Substitutions in a nanobody against the PI3K gamma C2 domain

The target, the C2 domain of the human PI3K catalytic subunit gamma: CDRKFRVKIRGIDIPVLPRNTDLTVFVEANIQHGQQVLCQRRTSPKPFTEEVLWNVWLEFSIKIKDLPKGALLNLQIYCGKAPALSSKASAESPSSESKGKVQLLYYVNLLLIDHRFLLRRGEYVLHMWQISGKGEDQGSFNADKLTSATNPDKENSMSISILLD

The starting binder, a nanobody of 124 residues: QVQLQESGGGLVQPGGSLRLSCAASGFIFELYGMSWVRQAPGEGREWVSGITALTGKTDYADSVKGRFTIARDNVKNTLYLLMDSLKSDDTAVYYCAKPERPLGPIGPDAPYSWGQGTQVTVSS

A model of the two together, with the target as the first chain:
């Protein structure tokens, strides 16, 4: 297929009810191969509540036919205070200089080409890993351990709903 | 650069009261649960009280229940400990403690980083 890869970000759910109204949240989606980020896209920030819905397609610059075997979809949830996020939030990723403005909370990996060498398609509800807080905790480093299927705390973690067509 | 600055300690007689404050900066304060820990001379560190991120649920060590109150002000990025009915056993350096994980646990087993501490001395 000559079409560009895309993922629909339907939304997120967290079982603990947030009580703060001035925090916002967004999803950062990365296509990774090995330790390298090939392409990155973000949703707009929205108020952080128990359920947050975007229902938006994120279209990547890489074509489906050009996805390497072993390519990962890495999904990251960032949170920050609304004024800091809204002013210049068009950047594809926050730099290390802006760490005090946003905080990574959750991540999960999904291997894009399955064991049958087919591109994954359909609807997925992925149970996300919470960051450890110690050092840089990147979901891509331990790709096999950091999927929804390997998450030991599925019922108490944030989940993300996506669609791959 | 996480910074935690405690204040409000001092010398007080048994039965007295003190209010400790902790000014926090360098992180999104309201995403973290916060705790108070204390260390008496020659003793190990003792977790005293904690307050969760977002929901604001409080928890206390048995030794201070009913006498101490933890509170937070997310606008001022400040953690408080209101200490009433102080006893000589409460003499210690009190530390404001930030857990390593956002939205994480606040109990005695959580890994924390600490401020410089403020001395509380209860003596007749």
């Amino acid at each position: 297929c000559d079409r560009k890869f895309r993922v629909k970000i339907r939304g997120i759910d967290i079982p603990v009810l947030p009580r703060n109204t001035d925090l916002t949240v967004f999803v950062e989606a990365n296509i990774q191969h090995g330790q390298q980020v090939l392409c990155q896209r973000r949703t707009s920030p929205k108020p952080f509540t128990e359920e947050v819905l975007w229902n938006v397609w994120l279209e990547f610059s890489i074509k489906i036919k050009d996805l390497p075997k072993g390519a990962l979809l890495n999904l990251q949830i960032y949170c920050g205070k609304a004024p800091a996020l809204s002013s210049k939030a068009s950047a594809e990723s926050p730099s290390s200089e802006s760490k005090g403005k946003v905080q990574l909370l959750y991540y999960v990996n999904l291997l894009l080409i399955d064991h049958r060498f087919l591109l994954r398609r359909g609807e997925y509800v992925l149970h996300m890993w919470q960051i450890s807080g110690k050092g840089e905790d990147q979901g891509s480093f331990n790709a096999d351990k950091l999927t929804s299927a390997t998450n030991p705390d599925k019922e108490n973690s944030m989940s993300i709903s996506i669609l791959l067509d | 650069q996480v910074q935690l600055q405690e204040s409000g300690g001092g010398l007080v007689q048994p039965g007295g009261s003190l209010r400790l404050s902790c000014a926090a900066s360098g992180f999104i304060f309201e995403l973290y649960g916060m705790s108070w820990v204390r260390q008496a001379p020659g003793e190990g560190r003792e977790w005293v009280s904690g307050i969760t991120a977002l929901t604001g649920k409080t928890d206390y060590a048995d030794s201070v229940k009913g006498r101490f109150t933890i509170a937070r002000d997310n606008v001022k990025n400040t953690l408080y400990l209101l200490m009433d009915s102080l006893k000589s056993d409460d003499t210690a350096v009190y530390y404001c403690a930030k857990p390593e994980r956002p939205l994480g646990p606040i109990g005695p087993d959580a890994p924390y980083s600490w401020g410089q501490g403020t001395q509380v001395t209860v003596s007749s």

At the site, the binder's CDR1 loop rests I28 on target K101 and V102, and L31 on target L23, C79, Q103 and L105. Binder Y32 hydrogen-bonds to target Q103, while binder E30 pairs with target K81. From CDR3, R101, P102 and L103 cover target Q103, L105, Y106, Q130 and I131. Numbering is sequential along each chain and follows no antibody scheme.

Every binding verdict here comes from assessing a predicted interface, so structures and outcomes alike are computed rather than measured. Each candidate is compared with the parent sequence, the best design so far.

Does E100D/R101Y render the binder less effective at binding the target? Prediction: No, more effective. In CDR3, R101 lies against target Q130, whereas the tyrosine rests on target S132 and G133. E100 grazes the same target loop, and the shorter aspartate has no steady contact. A flat ring may suit these small loop residues, though neither substitution is tested alone. Both enter the parent sequence.

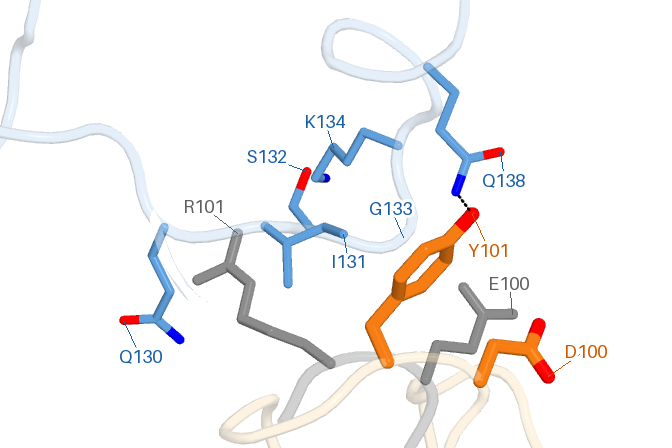
E100D/R101Y beside target Q130 to K134, with old side chains in gray, new ones in orange and target residues in blue. Only one of the repeated predictions is pictured each time, with dashes for its possible hydrogen bonds; a bond that most other predictions lack is treated as absent in the text.

Does the T55S/P111S candidate bind less or more avidly than the parent sequence? Prediction: About equally avidly. In CDR2, serine 55 keeps the backbone hydrogen bond with target R19 but, lacking threonine's methyl group, gives up the contact with target V16. Binder position 111 makes no lasting contact either way. Neither substitution is kept.

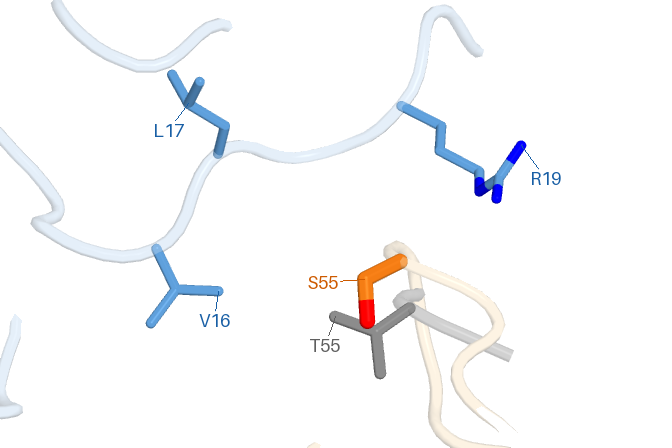
T55S beside target V16, L17 and R19.

Is the E30Y/G56W candidate a stronger binder? Prediction: No, it is a far weaker one. Binder E30, although close to the like charge of target D22, touches target L23 and forms a salt bridge with target K81, which tyrosine cannot replace. Tryptophan adds a large ring where binder G56 just brushes target R19. The candidate cannot be placed reliably on the target, and either lost charge or added bulk could be responsible.

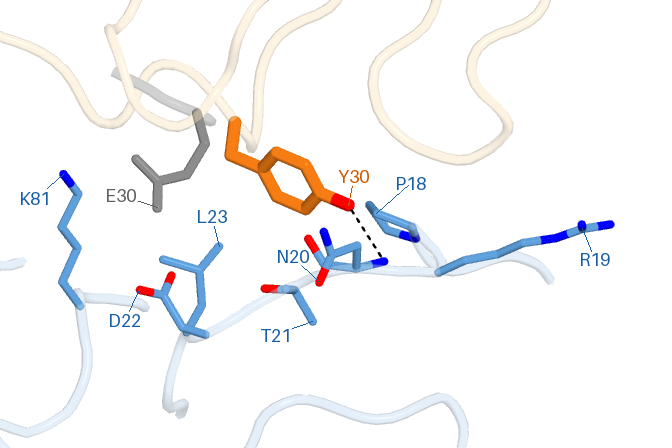
E30Y with target P18 to L23 and K81.

Would Y32F/Y101V leave the binder binding any differently from the parent sequence? Prediction: No, essentially no differently. Without the hydroxyl, binder F32 leans on target Q103 instead of hydrogen-bonding to it. Valine 101 meets target Q130 rather than S132 and G133, and binder D100 gains a backbone hydrogen bond with target G133. Some packing on target Q103 and L105 disappears, so gains and losses may cancel. The parent sequence stays.

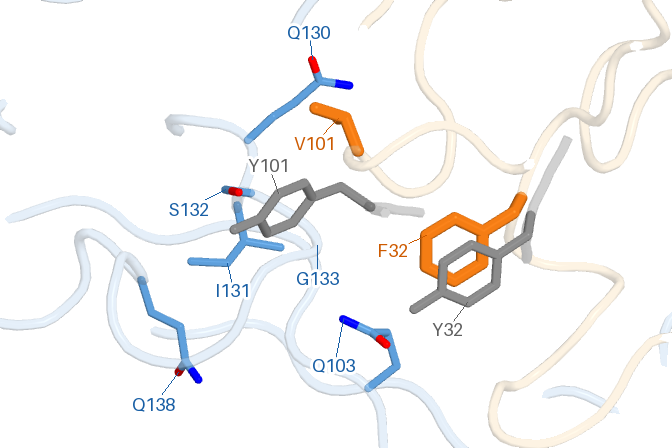
Y32F/Y101V with target Q103 and Q130 to G133.

Is it correct to say that E30F/L31F outperforms the parent sequence in binding? Prediction: No, it underperforms by a wide margin. No dependable pose emerges. Binder position 30 again loses the charge that pairs with target K81, and a rigid ring replaces the leucine nestled among target L23, C79, Q103 and L105. That largely nonpolar patch may need a particular shape, but the two effects cannot be separated.

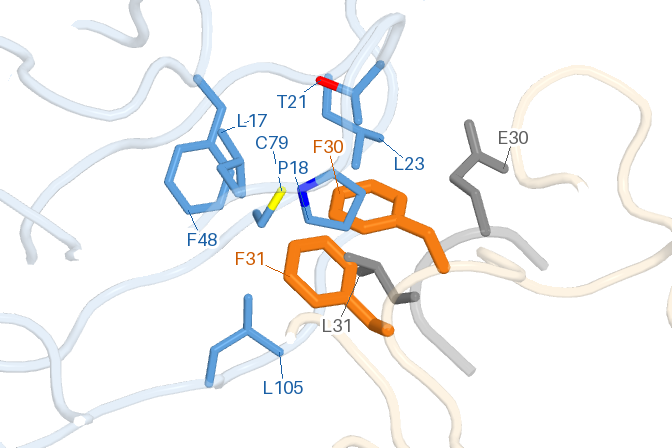
E30F/L31F with target residues including L23, F48, C79 and L105.

In terms of binding, is T55D/Y101W/P102N an improvement or a regression? Prediction: A large regression. In the parent sequence, P102 sits against target Q103, L105 and I131, and asparagine would make that spot polar and the loop more flexible. The candidate also enlarges the ring beside target S132 and puts a charge near target V16. Its position is too uncertain to show which change matters most.

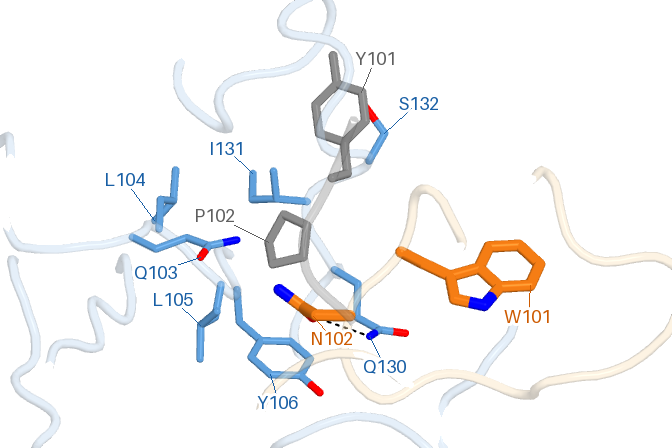
Y101W/P102N with target Q103 to Y106 and Q130 to S132.

Does I28W/Y32N make the binder less effective? Prediction: Yes, far less effective. Binder I28 lies on target K101 and V102, where tryptophan may be too broad, and asparagine may be too short to reach target Q103 as binder Y32 does. Both ideas are inferences, since the candidate has no trustworthy placement.

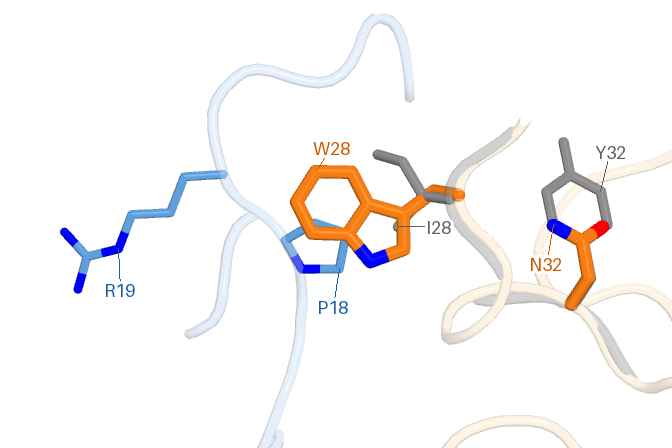
I28W/Y32N with target P18 and R19, the old binder laid onto the new pose.

Does Y32F/Y101G/P111S bind less or more avidly than the parent sequence? Prediction: More avidly. Glycine 101 trades ring packing for a hydrogen bond between its own backbone and that of target S132. Binder F32 rests on target Q103, and binder S111 grazes target K134. In CDR2, L54 gains contact with target L17 while T55 loses its bond to target R19.

Y32F and P111S have each appeared in a candidate that tied, which points to the glycine without isolating it. Having no side chain may let the two backbones approach closely. All three substitutions are carried forward.

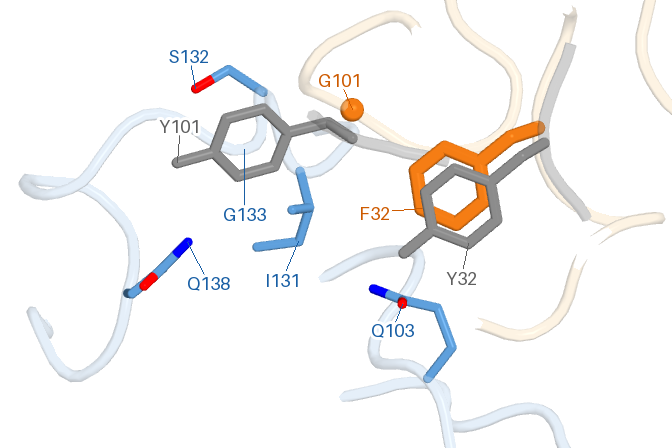
Y32F/Y101G with target Q103, I131, S132 and G133.

Is F32Y/G101L a stronger binder? Prediction: No, a much weaker one. The hydroxyl returns beside target Q103, leucine replaces the glycine bonded to target S132, and no reliable complex results. Earlier parent sequences tolerate Y32, so leucine is the likelier cause. Size alone cannot explain it, because arginine, tyrosine and valine have all been accommodated at binder position 101.

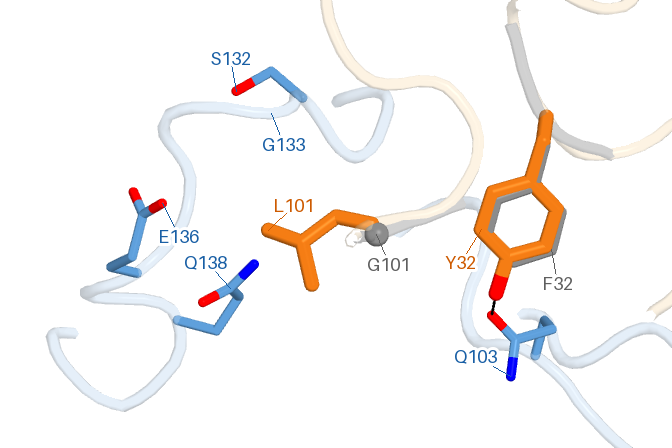
F32Y/G101L with target Q103, S132 and G133, the old binder superimposed on the new pose.

Would P102F/G104Y make the binder hold the target any differently? Prediction: Yes, far more weakly. Binder P102 fits against target Q103, L105 and I131 and makes a backbone hydrogen bond with target Q130, which binder G104 only skims. Proline and glycine both have unusual backbone preferences, so two aromatic replacements may distort CDR3. The new pose is too doubtful to confirm this.

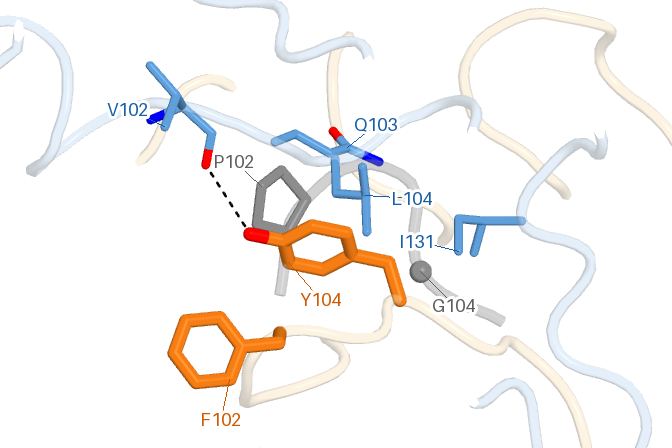
P102F/G104Y with target V102 to L104 and I131, the old binder laid onto the new pose.

Is it fair to say that D100E/G101R outperforms the parent sequence? Prediction: No, it underperforms. In this parent sequence, D100 forms a salt bridge with target K134, whereas the longer glutamate merely touches target G133. Arginine 101 lies on target I131 and S132 without glycine's backbone bond, and binder P102 loses its bond to target Q130. Restoring these starting residues seems to exchange useful polar pairings for less useful packing.

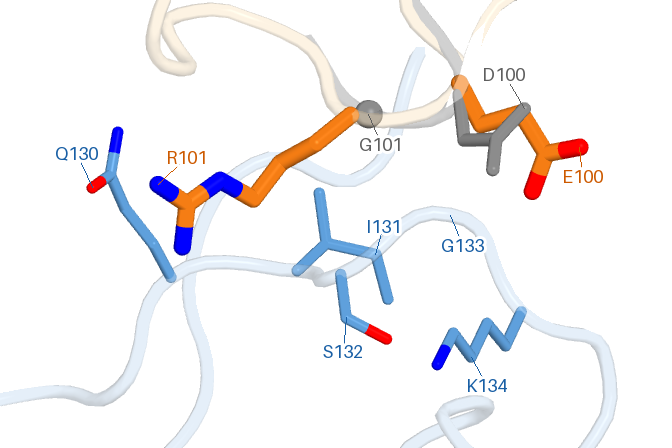
D100E/G101R beside target Q130 to K134.

For binding, is T52R/T55S an improvement or a regression? Prediction: A slight improvement. Binder T52 has no consistent partner, but the long, positive arginine forms salt bridges with target D153 and E155. Binder T55 only grazes target V16 and P18, while serine makes a backbone hydrogen bond with target R19 and also bonds to target E155.

Elsewhere, binder L103 gains a backbone bond with target N156, but binder L54 leaves target L17 and binder P102 loses its bond to target Q130. Charge pairing plausibly helps, with these losses limiting the gain. Both substitutions join the parent sequence.

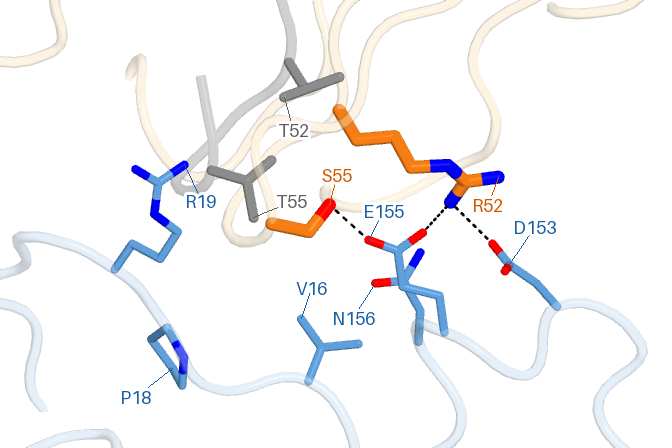
T52R/T55S with target R19, D153, E155 and N156.

Does I28Y/F32A/L54D render the binder less effective? Prediction: Yes, much less effective. Binder I28, F32 and L54 rest on target V102, Q103 and P18, respectively. The substitutions enlarge the first side chain, strip the ring from the second and put a charge on the third. Any of these could spoil nonpolar packing, and the candidate finds no convincing position.

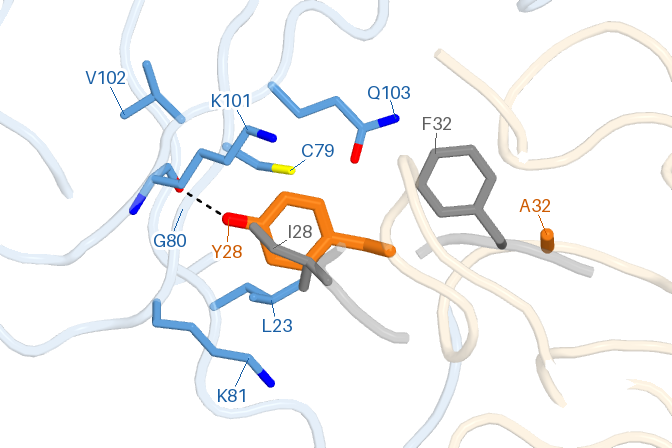
I28Y/F32A with target C79 to K81 and K101 to Q103.

Does I28Y/R52Y bind less or more avidly than the parent sequence? Prediction: Far less avidly. Tyrosine 52 cannot keep the salt bridges with target D153 and E155, and tyrosine 28 brings a ring to where isoleucine meets target V102. Earlier designs manage without R52, so suspicion falls on binder position 28. Still, the pose is unreliable, and a ring at 52 could do its own harm.

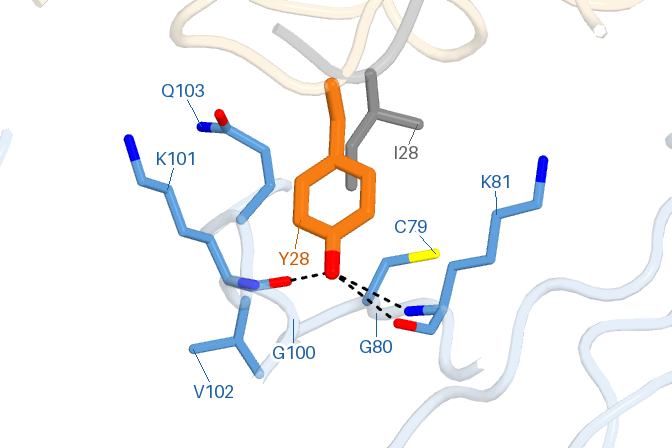
I28Y with target C79 to K81 and G100 to Q103.

Is F32Y/D100E a stronger binder? Prediction: No, it is slightly weaker. Binder Y32 keeps the packing on target Q103 and adds a hydrogen bond. Binder E100 touches target K134 as well as G133, and binder K57 gains contact with target E155. These added contacts do not explain the small decline, and the parent sequence keeps F32 and D100.

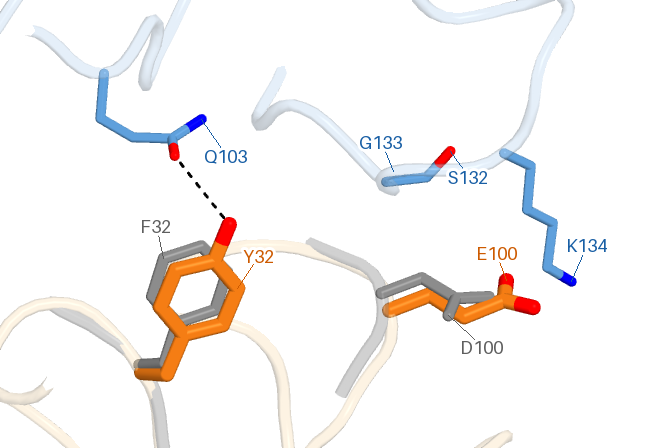
F32Y/D100E with target Q103 and S132 to K134.

Would R52T/S55T/G101R leave the binder binding any differently? Prediction: Yes, more weakly. Threonine 52 gives up the salt bridges with target D153 and E155, and threonine 55 keeps the bond to target R19 but loses that to E155. Arginine 101 touches target Q130 and bonds to the backbone of target I131, replacing glycine's link to target S132. CDR1 contacts shift too, with F32 leaving target Q103. The result suggests that R52, S55 and G101 are useful as a set, without ranking them.

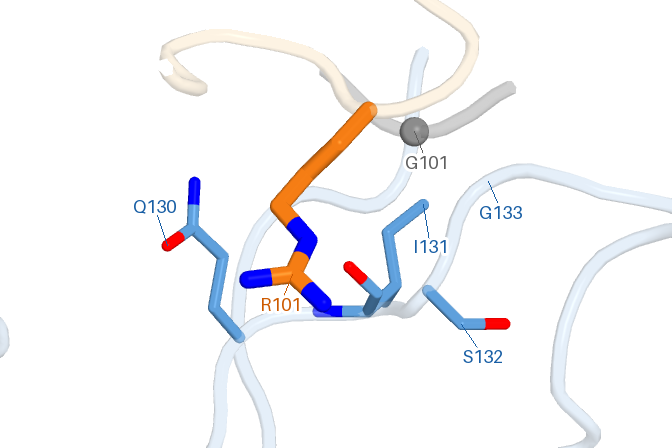
G101R beside target Q130 to G133.

Is it correct to say that I28Q/G101L/G104N outperforms the parent sequence? Prediction: No, it falls far short. Polar glutamine replaces the isoleucine on target V102, and side chains appear at the binder glycines beside target S132 and Q130. Lost nonpolar contact or reduced backbone freedom could be the cause, but there is no credible pose to distinguish them.

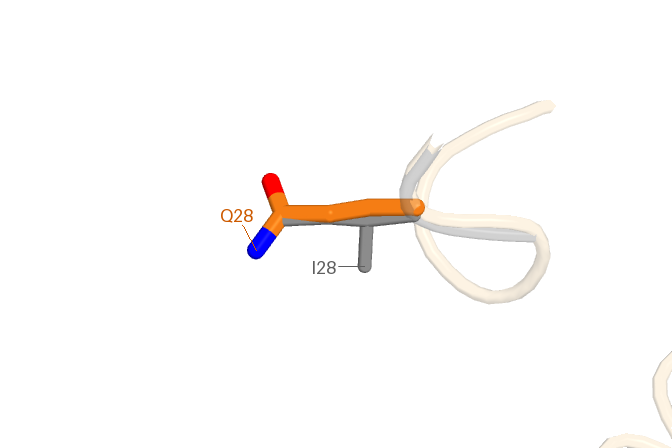
I28Q, with the old binder laid onto the new pose and no target residue close enough to draw.

The best design overall carries Y32F/T52R/T55S/E100D/R101G/P111S. It is predicted to bind far better than the starting nanobody, with moderate confidence in the modelled interface.

Its sequence is: QVQLQESGGGLVQPGGSLRLSCAASGFIFELFGMSWVRQAPGEGREWVSGIRALSGKTDYADSVKGRFTIARDNVKNTLYLLMDSLKSDDTAVYYCAKPDGPLGPIGPDASYSWGQGTQVTVSS

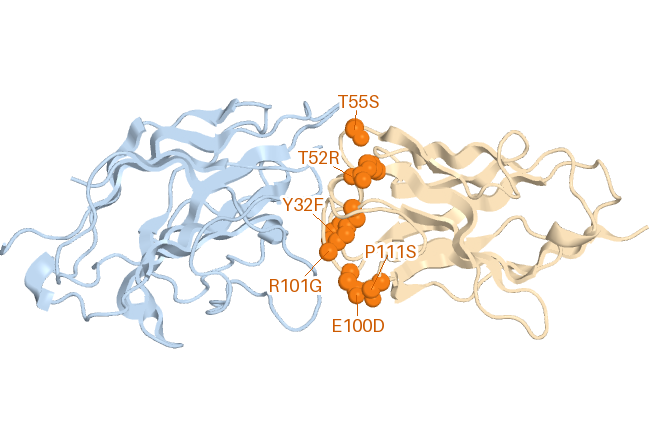
The whole final complex, with the target in pale blue, the binder in pale orange and side chains that differ from the start as orange spheres.

Against this target, the predictions favor a nonpolar center made of binder L31, P102 and L103, which together cover target L23, C79, Q103, L105, Y106 and I131. Around it, they favor aliphatic side chains at binder positions 28 and 54, against target V102 and P18, and an aromatic ring at 32, against target Q103.

The favored polar residues are an acid at binder position 30 for target K81, arginine at 52 for target D153 and E155, and serine at 55 for target R19 and E155, although the last two together bring only a slight predicted gain. Along target S132 to K134, the preference is for a short acid at binder position 100 and a glycine at 101 that pairs backbone to backbone.

The predictions argue against aromatic replacements at binder positions 28, 30 and 31, shrinking the ring at 32, putting leucine at 101, and replacing P102 or G104. Each of these comes with other substitutions, so the warnings apply most firmly to the combinations tried.